# Fitting a helical minibinder to a greasy patch on a Bacteroides glycosyltransferase

The chemical problem at this site was to cover exposed aromatic and aliphatic side chains on a helical surface while accommodating the polar and charged groups around them. The target was a family 2 glycosyltransferase from Bacteroides, and the binder had 92 residues. None of these binders was made or assayed, so every structure and binding effect here is a prediction.

Target sequence: MNTKSSIQIGVVMAVYNASETLKSAIESVRNQSYSNWIMVCVDDGSTDNSFDILQEYSLQDSRITVFGKENGGPASARAMAYEFITTPYTITLDSDDCFSPDLLQSLVSMVLQTNADAIAPNFLIEQADGSVMNWNEVYHYQVGQSMSGEEAFSRIFIQPSVHGVNLWKTELLKKYAVGNNAVYNKMNADEYIQRLLFLHSKQIVFSNGAYIYNYNPKSITKKLSIKHIGYLETCRKYIQLTKDYPLSSNIQSIIKEYYLRHIIHLQMRLYKDGKDLSELERIEMKDCLHQAYKEAMKYKKEIAFTEKKFPILYKSSVTNGYTLFCFTCYLLAGYKRFKEK

Starting binder: SRRRRRRRREEELQDDFAELLYDFMLDRVKYFKKKGLSDDDIRRRLRSDAKDFFKDESKGLDEDEKEELRNFQKAFNQLYDEIFEGFLEMVE

A model of the two together, with the target as the first chain:
């Protein structure tokens, strides 16, 4: 086997209080058909026996290296791991997810064929009812299909969607998934990093193999939290990218609509689930939403207005003031509750 | 601090009014459906009821607040048919 047909792959895992799922995640890597990998796990200050489990694996398998740190969130733990990764390509694995047995081989094969900046495997989402959503089947992505980084970036905001759990050139991770980006810990912070990586990629190629997102009862939340205003902060970071990068006017328009959609969604959540918040938290969320609305209205001429349900009402809400916007959100929330019955 | 309290009062008025109007219209559409009125009859009656709702809610407002309500009502009336279709779908 020559050096072009065998490359070492890095696997990075951030771990926090994952004692119930961690072994299954690690075993999915250990059971890979492709054996030329290293794995760096960073325990992010777990309070259960996760760190002990990790240490036991490092003693059993020399490809596994383990570090500990004080809690700082998964991006900070991954950033620490990247300091120790020496492989040309790296993929992350959440401690409650799994790789399909053929994942690393499929990724390596595509790297050897294309030398792309990122390889996007299939993404399988286990649902609460036991059914499995198959990303590439739903969105019609084909093995070997190629996409520019800018197009892949735009697909977070529009369909067909492109996921961000990829094999990445390690140099991209070490440059863009560290520092201030790794300290940022608001809702969708990981999504932001993944999309920033796409912007700095020339070519994304789709592969076989699957990243398996497992159903986890602990990750399912119905309860509204004041921390959910963090979705709006992350959207503002996307807006900032329209100023920092030469994005097409169409992509800029879509990002601005995406911000408005998050404002609407959170407003609807407040109307539906506001009792989950204290009175002080409800006031804070209302203030944040009103300010976000005012900010979004500065872009109103640039918004793409792609909503298909109630398109005239949706579009008109941005031109007719905050009271009609709130009324529209009440109507949409009411419709959604009826449809869910 | 006075400016901050006034700004919060204005924001509460806008949000409270939206909720009151929504609840009012939903209750009226449900009532009319129970009575067996046709969709066309409901559309006309609900429009009239909403007009009365705006009039009644304006009675305690200062002139700045009344102007804001008139602006909202103007936009509401321009969008009424789509608003009505939204309520109709929820009770079918």
């Amino acid at each position: 086997m020559n050096t072009k047909s065998s490359i070492q792959i890095g696997v990075v895992m951030a771990v926090y209080n994952a004692s119930e799922t961690l072994k299954s995640a690690i075993e999915s890597v250990r059971n890979q058909s492709y054996s030329n990998w290293i794995m760096v796990c960073v325990d992010d200050g777990s309070t259960d026996n996760s760190f002990d489990i990790l240490q036991e694996y490092s003693l059993q398998d020399s490809r596994i290296t383990v570090f500990g740190k004080e809690n700082g969130g998964p991006a900070s733990a991954r950033a620490m791991a990247y300091e120790f990764i020496t492989t040309p390509y790296t993929i992350t694995l959440d401690s409650d997810d799994c790789f399909s047995p053929d994942l690393l081989q499929s990724l390596v094969s595509m790297v050897l064929q294309t030398n792309a900046d990122a390889i996007a495997p299939n993404f399988l989402i286990e649902q609460a009812d036991g059914s499995v959503m198959n990303w590439n089947e739903v969105y019609h992505y084909q093995v070997g299909q190629s996409m520019s980084g800018e197009e892949a970036f735009s697909r977070i905001f529009i369909q067909p969607s492109v996921h961000g759990v990829n094999l990445w050139k390690t140099e991209l991770l070490k440059k863009y998934a560290v520092g201030n980006n790794a300290v940022y810990n608001k809702m969708n912070a990981d999504e932001y990093i993944q999309r920033l990586l796409f912007l700095h990629s020339k070519q994304i190629v789709f592969s076989n193999g699957a990243y398996i997102y497992n159903y986890n009862p602990k990750s399912i939340t119905k309860k509204l939290s004041i921390k959910h205003i963090g979705y709006l902060e992350t959207c503002r970071k996307y807006i900032q990218l329209t100023k920092d990068y030469p994005l097409s006017s169409n992509i800029q328009s879509i990002i601005k609509e995406y911000y408005l959609r998050h404002i609407i969604h959170l407003q609807m959540r407040l109307y539906k689930d506001g009792k989950d918040l204290s009175e002080l938290e409800r006031i804070e969320m209302k203030d944040c939403l009103h300010q976000a609305y005012k900010e979004a209205m500065k872009y109103k001429k640039e918004i793409a207005f792609t909503e298909k349900k109630f398109p005239i009402l949706y579009k008109s809400s941005v031109t007719n003031g905050y009271t009609l916007f709130c009324f529209t959100c009440y109507l949409l929330a009411g419709y959604k509750r009826f449809k869910e019955k | 601090s006075r400016r901050r309290r006034r700004r919060r009062r204005e924001e509460e008025l806008q949000d409270d009014f939206a909720e009151l109007l929504y609840d009012f219209m939903l209750d009226r559409v449900k009532y009319f459906k129970k009575k067996g009125l046709s969709d066309d009859d409901i559309r006309r009656r609900l429009r009239s009821d909403a007009k009365d709702f705006f009039k009644d809610e304006s009675k305690g407002l200062d002139e700045d607040e009344k102007e804001e309500l008139r602006n909202f009502q103007k936009a509401f009336n321009q969008l009424y048919d789509e608003i009505f279709e939204g309520f109709l779908e929820m009770v079918e």

At the start, binder helices 1 and 3 lay across the target's L313, L324, F327, Y330 and L331. Each mutant was built on the best design so far, called the reference, and compared with it.

## 1. Positions 22, 89 and 90

Changing Y to W at position 22, E to L at 89 and M to I at 90 greatly reduced predicted binding. On helix 1, W22 kept the tyrosine's contacts and added target G334. On helix 3, L89 gained target F310 but gave up a salt bridge to K309, and the shorter, branched I90 lost the target's L331 and Y335. Binder L79 and I83 also slipped off target L313. The lost packing may have outweighed the gains, though no single mutation could be blamed.

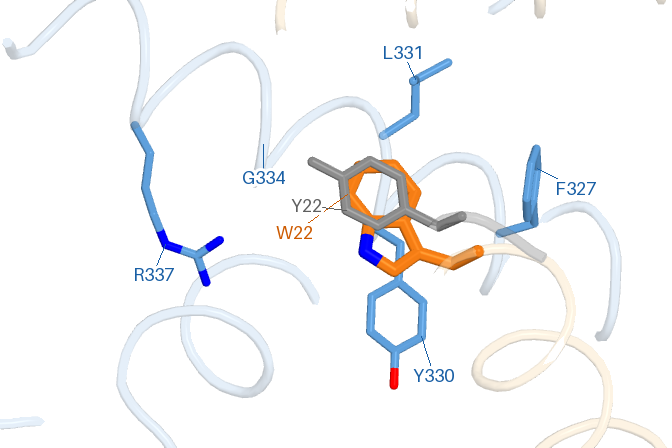
Y to W at position 22 near target F327, Y330, L331 and G334, with the old side chain gray, the new one orange and target residues blue. In every panel, a dashed line is a polar contact in that particular model; the description keeps to bonds found in a majority of the models.

## 2. Positions 75, 76 and 78

With A to G at position 75, F to I at 76 and Q to E at 78, the mutant outperformed the start in silico. All sat on helix 3. F76 had packed against target F327, whereas I76 reached both F327 and L324, perhaps a better fit for a branched aliphatic group. G75 gave up alanine's packing on target N320 and only grazed L324, while E78 brushed N320. The three mutations were carried forward together, their separate contributions unknown.

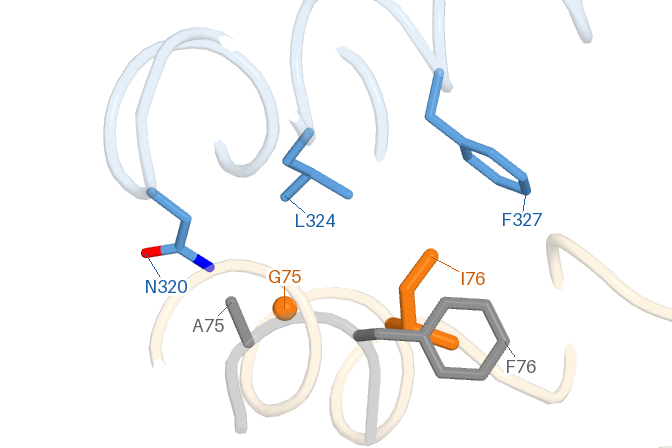
F to I at position 76 and A to G at 75, with target N320, L324 and F327.

## 3. Position 89

E to F at position 89 sharply reduced predicted binding. The glutamate had hydrogen-bonded to target Y335 and packed against it, but the mutant could not be placed reliably on the target. A rigid phenyl ring may have suited this spot poorly, although there were no contacts to confirm that.

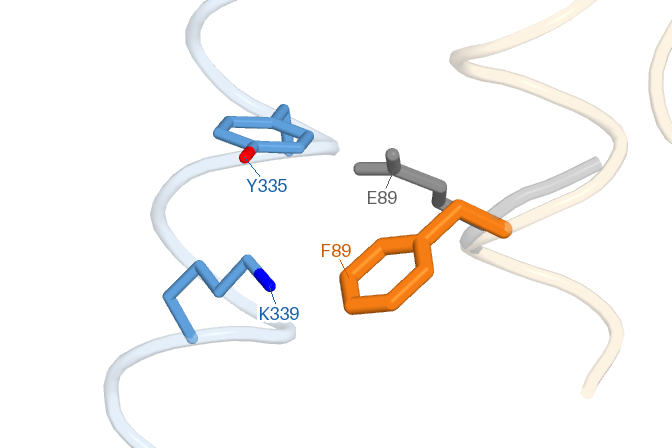
E to F at position 89, laid onto the reference pose beside target Y335 and K339.

## 4. Positions 12, 68 and 72

The combination of E to K at position 12, E to R at 68 and F to H at 72 underperformed badly in silico. Position 12 had no lasting target contact either way, and R68 lost the glutamate's hydrogen bond to target T323. On helix 3, F72 had covered target T323, L324 and F327, while H72 retained only T323. Putting a smaller, polar ring on that greasy surface was the likeliest cost.

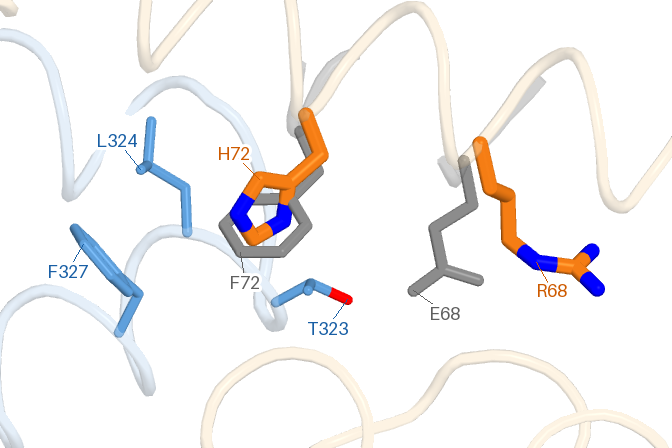
F to H at position 72 and E to R at 68, with target T323, L324 and F327.

## 5. Positions 18, 75 and 82

Predicted binding fell steeply with A to S at position 18, G to F at 75 and E to D at 82. No trustworthy pose emerged, so only the old contacts offered clues. A18, on helix 1, had nestled against target T323, C326, F327 and Y330, where a hydroxyl could be costly to bury. F75 added bulk near target L324, and D82 shortened a side chain that had rested on L313. Any of these might have contributed.

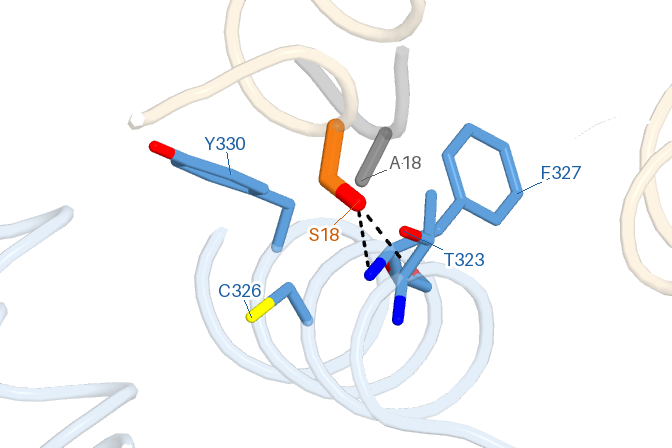
A to S at position 18, with target T323, C326, F327 and Y330.

## 6. Positions 18, 19 and 71

A mutant carrying A to K at position 18, E to D at 19 and N to S at 71 underperformed by a wide margin in silico. Its placement was too uncertain to read contacts from. Lysine plausibly crowded the snug site of A18, and aspartate may have been too short to keep E19's hydrogen bond and packing with target Y330. N71 had made no consistent contact.

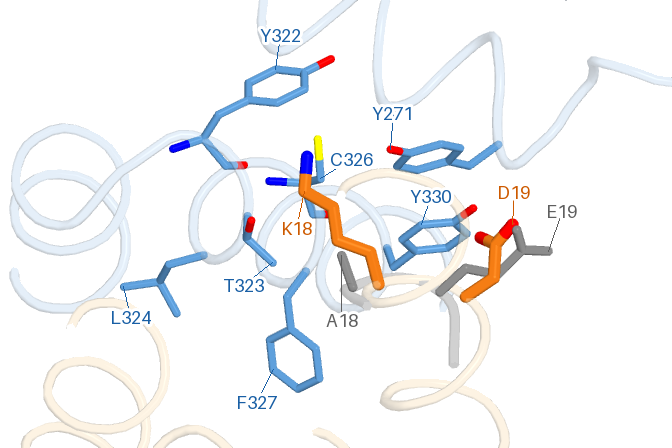
A to K at position 18 and E to D at 19, laid onto the reference pose near target T323, C326, F327 and Y330.

## 7. Positions 71, 72 and 76

Mutating N to A at position 71, F to M at 72 and I to H at 76 left predicted binding greatly reduced. The model found no dependable binding mode. Binder F72 and I76 had jointly covered target L324 and F327, so replacing them with a flexible chain and a polar ring probably undermined that patch. The reference stayed as it was.

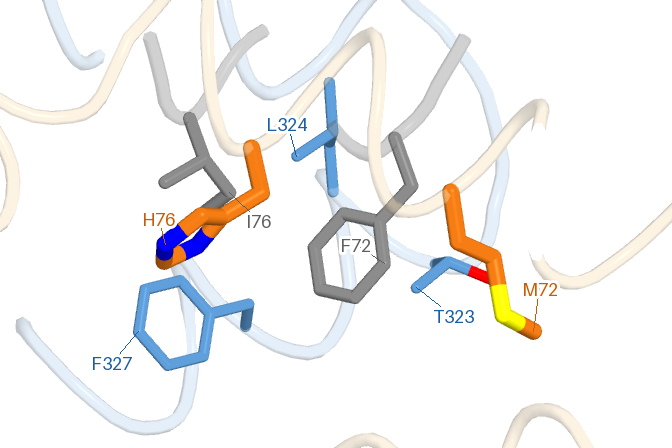
F to M at position 72 and I to H at 76, with target T323, L324 and F327.

## 8. Position 86

G to I at position 86 improved predicted binding. The glycine, late in helix 3, had only skimmed target L331, whereas isoleucine packed against F310, L331 and Y335. It apparently filled a vacant hydrophobic space, and replacing glycine may also have steadied the helix. This single mutation joined the reference.

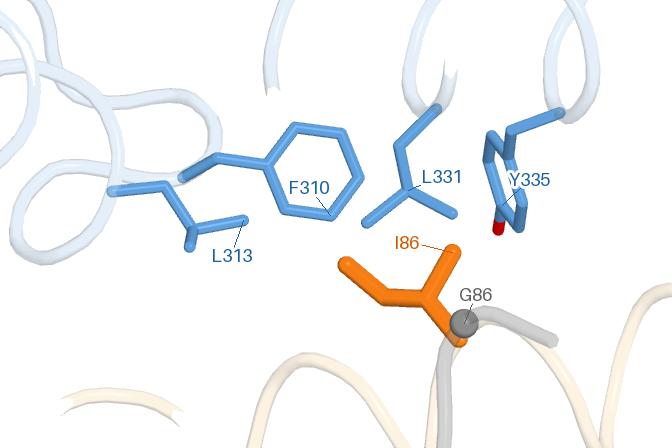
G to I at position 86, among target F310, L313, L331 and Y335.

## 9. Position 13

L to A at position 13 left predicted binding essentially unchanged. Neither side chain on helix 1 held a contact with the target, which probably explained the indifference. The reference kept L13.

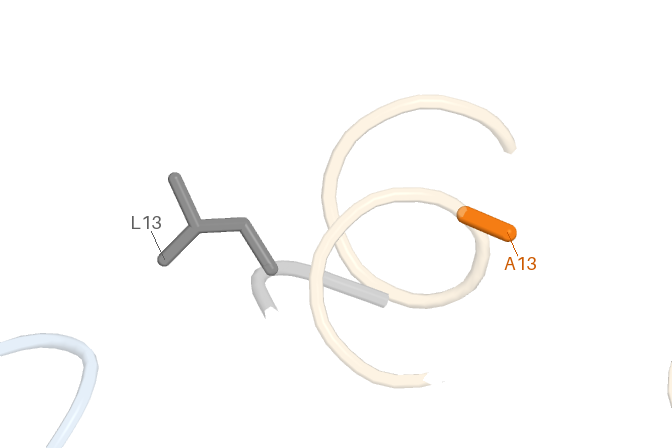
L to A at position 13, with the old binder laid onto the new pose and no target residue close enough to draw.

## 10. Positions 15, 41 and 68

After D to I at position 15, D to E at 41 and E to D at 68, predicted binding was about the same. I15, on helix 1, lost the aspartate's salt bridge to target K286 and hydrogen bond to Y271, and D68 lost the bond to T323. Position 41, on helix 2, stayed out of contact. Either these polar links were worth little, as is common near solvent, or a new hydrogen bond from binder D16 to target Y330 compensated. Nothing was carried forward.

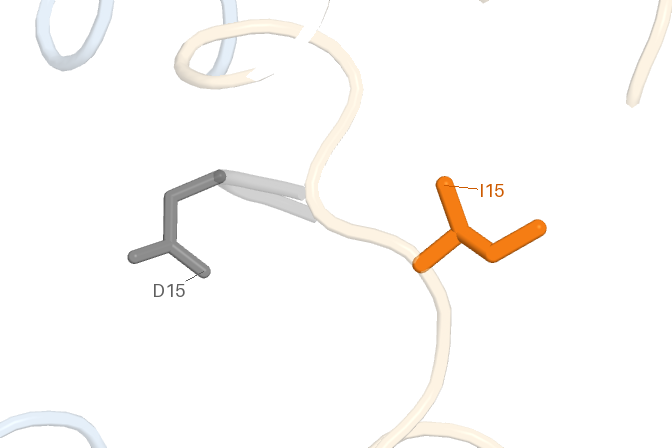
D to I at position 15, with the old binder laid onto the new pose and no target residue within drawing range.

## 11. Position 15

On its own, D to M at position 15 made no appreciable difference to predicted binding. Methionine gave up the links to target Y271 and K286 and formed no stable replacement, suggesting that the aspartate's contacts were dispensable. The reference was retained.

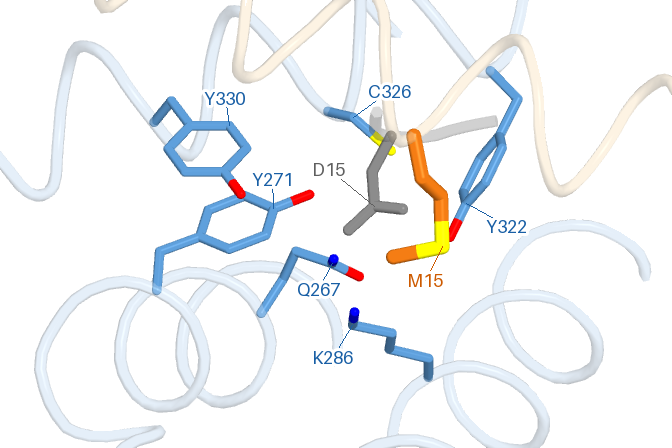
D to M at position 15, near target Y271, K286, Y322 and C326.

## 12. Positions 18, 19 and 87

Together, A to R at position 18, E to L at 19 and F to Y at 87 reduced predicted binding. L19 still lay against target Y330 but could not hydrogen-bond to it. R18 and Y87 both lost their predecessors' contact with target F327, as did the unmutated binder M25. Uncovering that ring from both helices was a plausible cause.

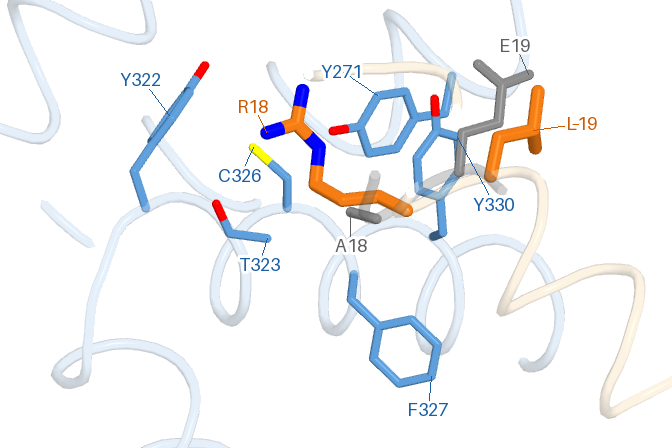
A to R at position 18 and E to L at 19, with target T323, C326, F327 and Y330.

## 13. Positions 9, 17 and 68

The mutant with R to Q at position 9, F to L at 17 and E to P at 68 performed about level with the reference in silico. Q9 lost a marginal contact with target E279, and L17 settled onto T323, which F17 had only grazed. P68 dropped the hydrogen bond to T323, while binder E11 gained one to target H290. These peripheral changes may have been minor or may have cancelled out, and none was kept.

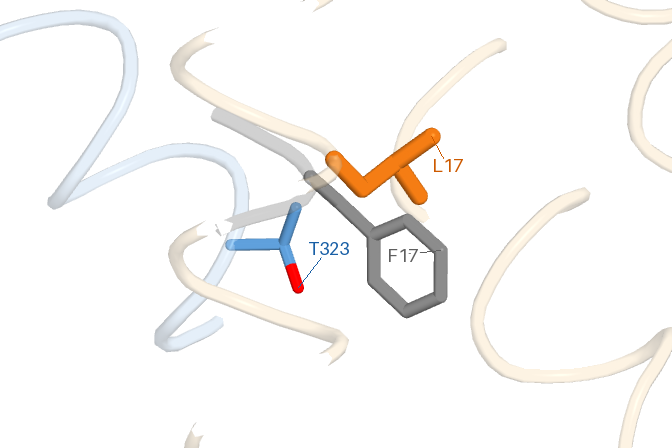
F to L at position 17, beside target T323.

## 14. Positions 15, 79 and 89

Introducing D to E at position 15, L to A at 79 and E to L at 89 improved predicted binding. The longer E15 kept the salt bridge to target K286, moved its hydrogen bond from Y271 to Y322, and packed on Y322 and C326. Nearby, binder Q14 and A18 gained packing on target T323, though E19 lost its hydrogen bond to Y330.

On helix 3, A79 held on to target I312 and L313 but released S316 and L324. L89 still rested on target Y335, without the glutamate's hydrogen bond to it or salt bridge to K339. The helices may have seated better, but no mutation could be credited alone. All three entered the reference, including L89, which had also been part of the first mutant.

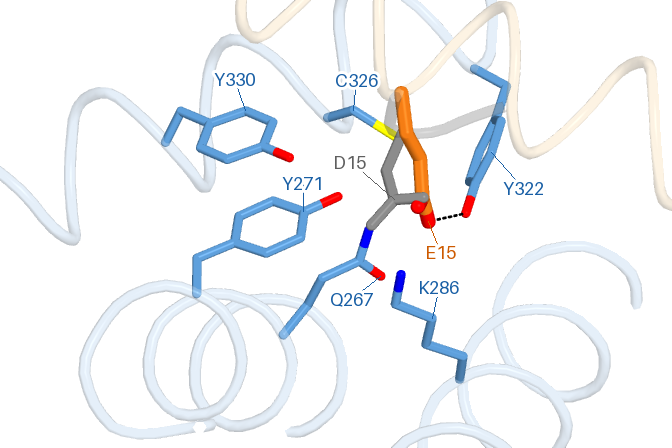
D to E at position 15, with target Y271, K286, Y322 and C326.

## 15. Position 19

Predicted binding was effectively unchanged by E to R at position 19. Both side chains leaned on target Y330, and binder E15 picked up a hydrogen bond to target Y271. Packing by the aliphatic stem seemed to matter more than the sign of the charge. E19 stayed.

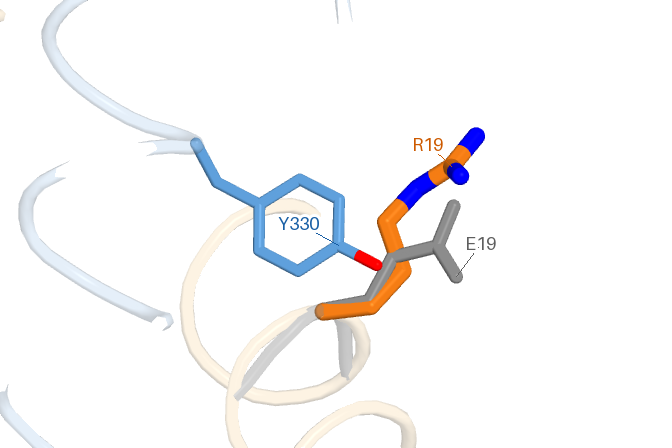
E to R at position 19, against target Y330.

## What the predictions favored

The best design overall was mutant 14, which far outperformed the start in silico and had a confidently modelled interface. It carried E15, G75, I76, E78, A79, I86 and L89.

Final binder: SRRRRRRRREEELQEDFAELLYDFMLDRVKYFKKKGLSDDDIRRRLRSDAKDFFKDESKGLDEDEKEELRNFQKGINEAYDEIFEIFLLMVE

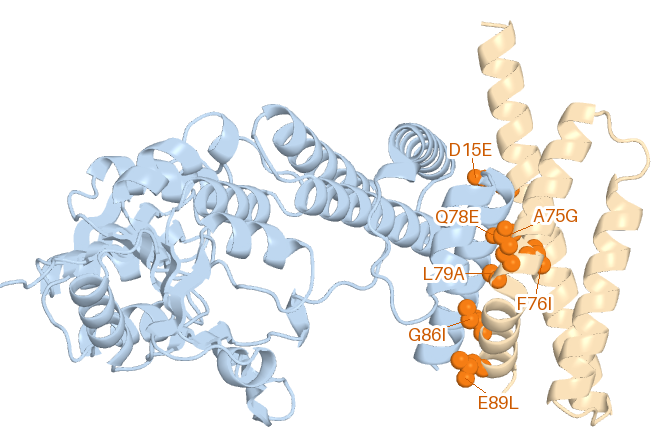
The final complex, with the target pale blue, the binder pale orange and side chains that differ from the start as orange spheres.

The predictions favored a continuous nonpolar cover over target L324, F327 and L331, supplied by binder A18, L21, Y22, M25, F72, I76, I83 and F87. The clearest single gain came from extending it with isoleucine at 86, toward target F310 and Y335, next to where L89 and M90 packed.

Small residues at binder positions 18, 75 and 79 went with the best design. Around the rim, binder E15, E78 and E82 met target K286, S316 and N320, and the I312 and L313 backbone, respectively. Positions 13, 15, 19 and 68 tolerated at least some substitutions.

The predictions argued against phenylalanine at binder position 89. With less certainty, since the mutations came in groups, they also argued against polar or long charged residues at 18, histidine at 72 or 76, bulk at 75, and changes that uncovered target F327.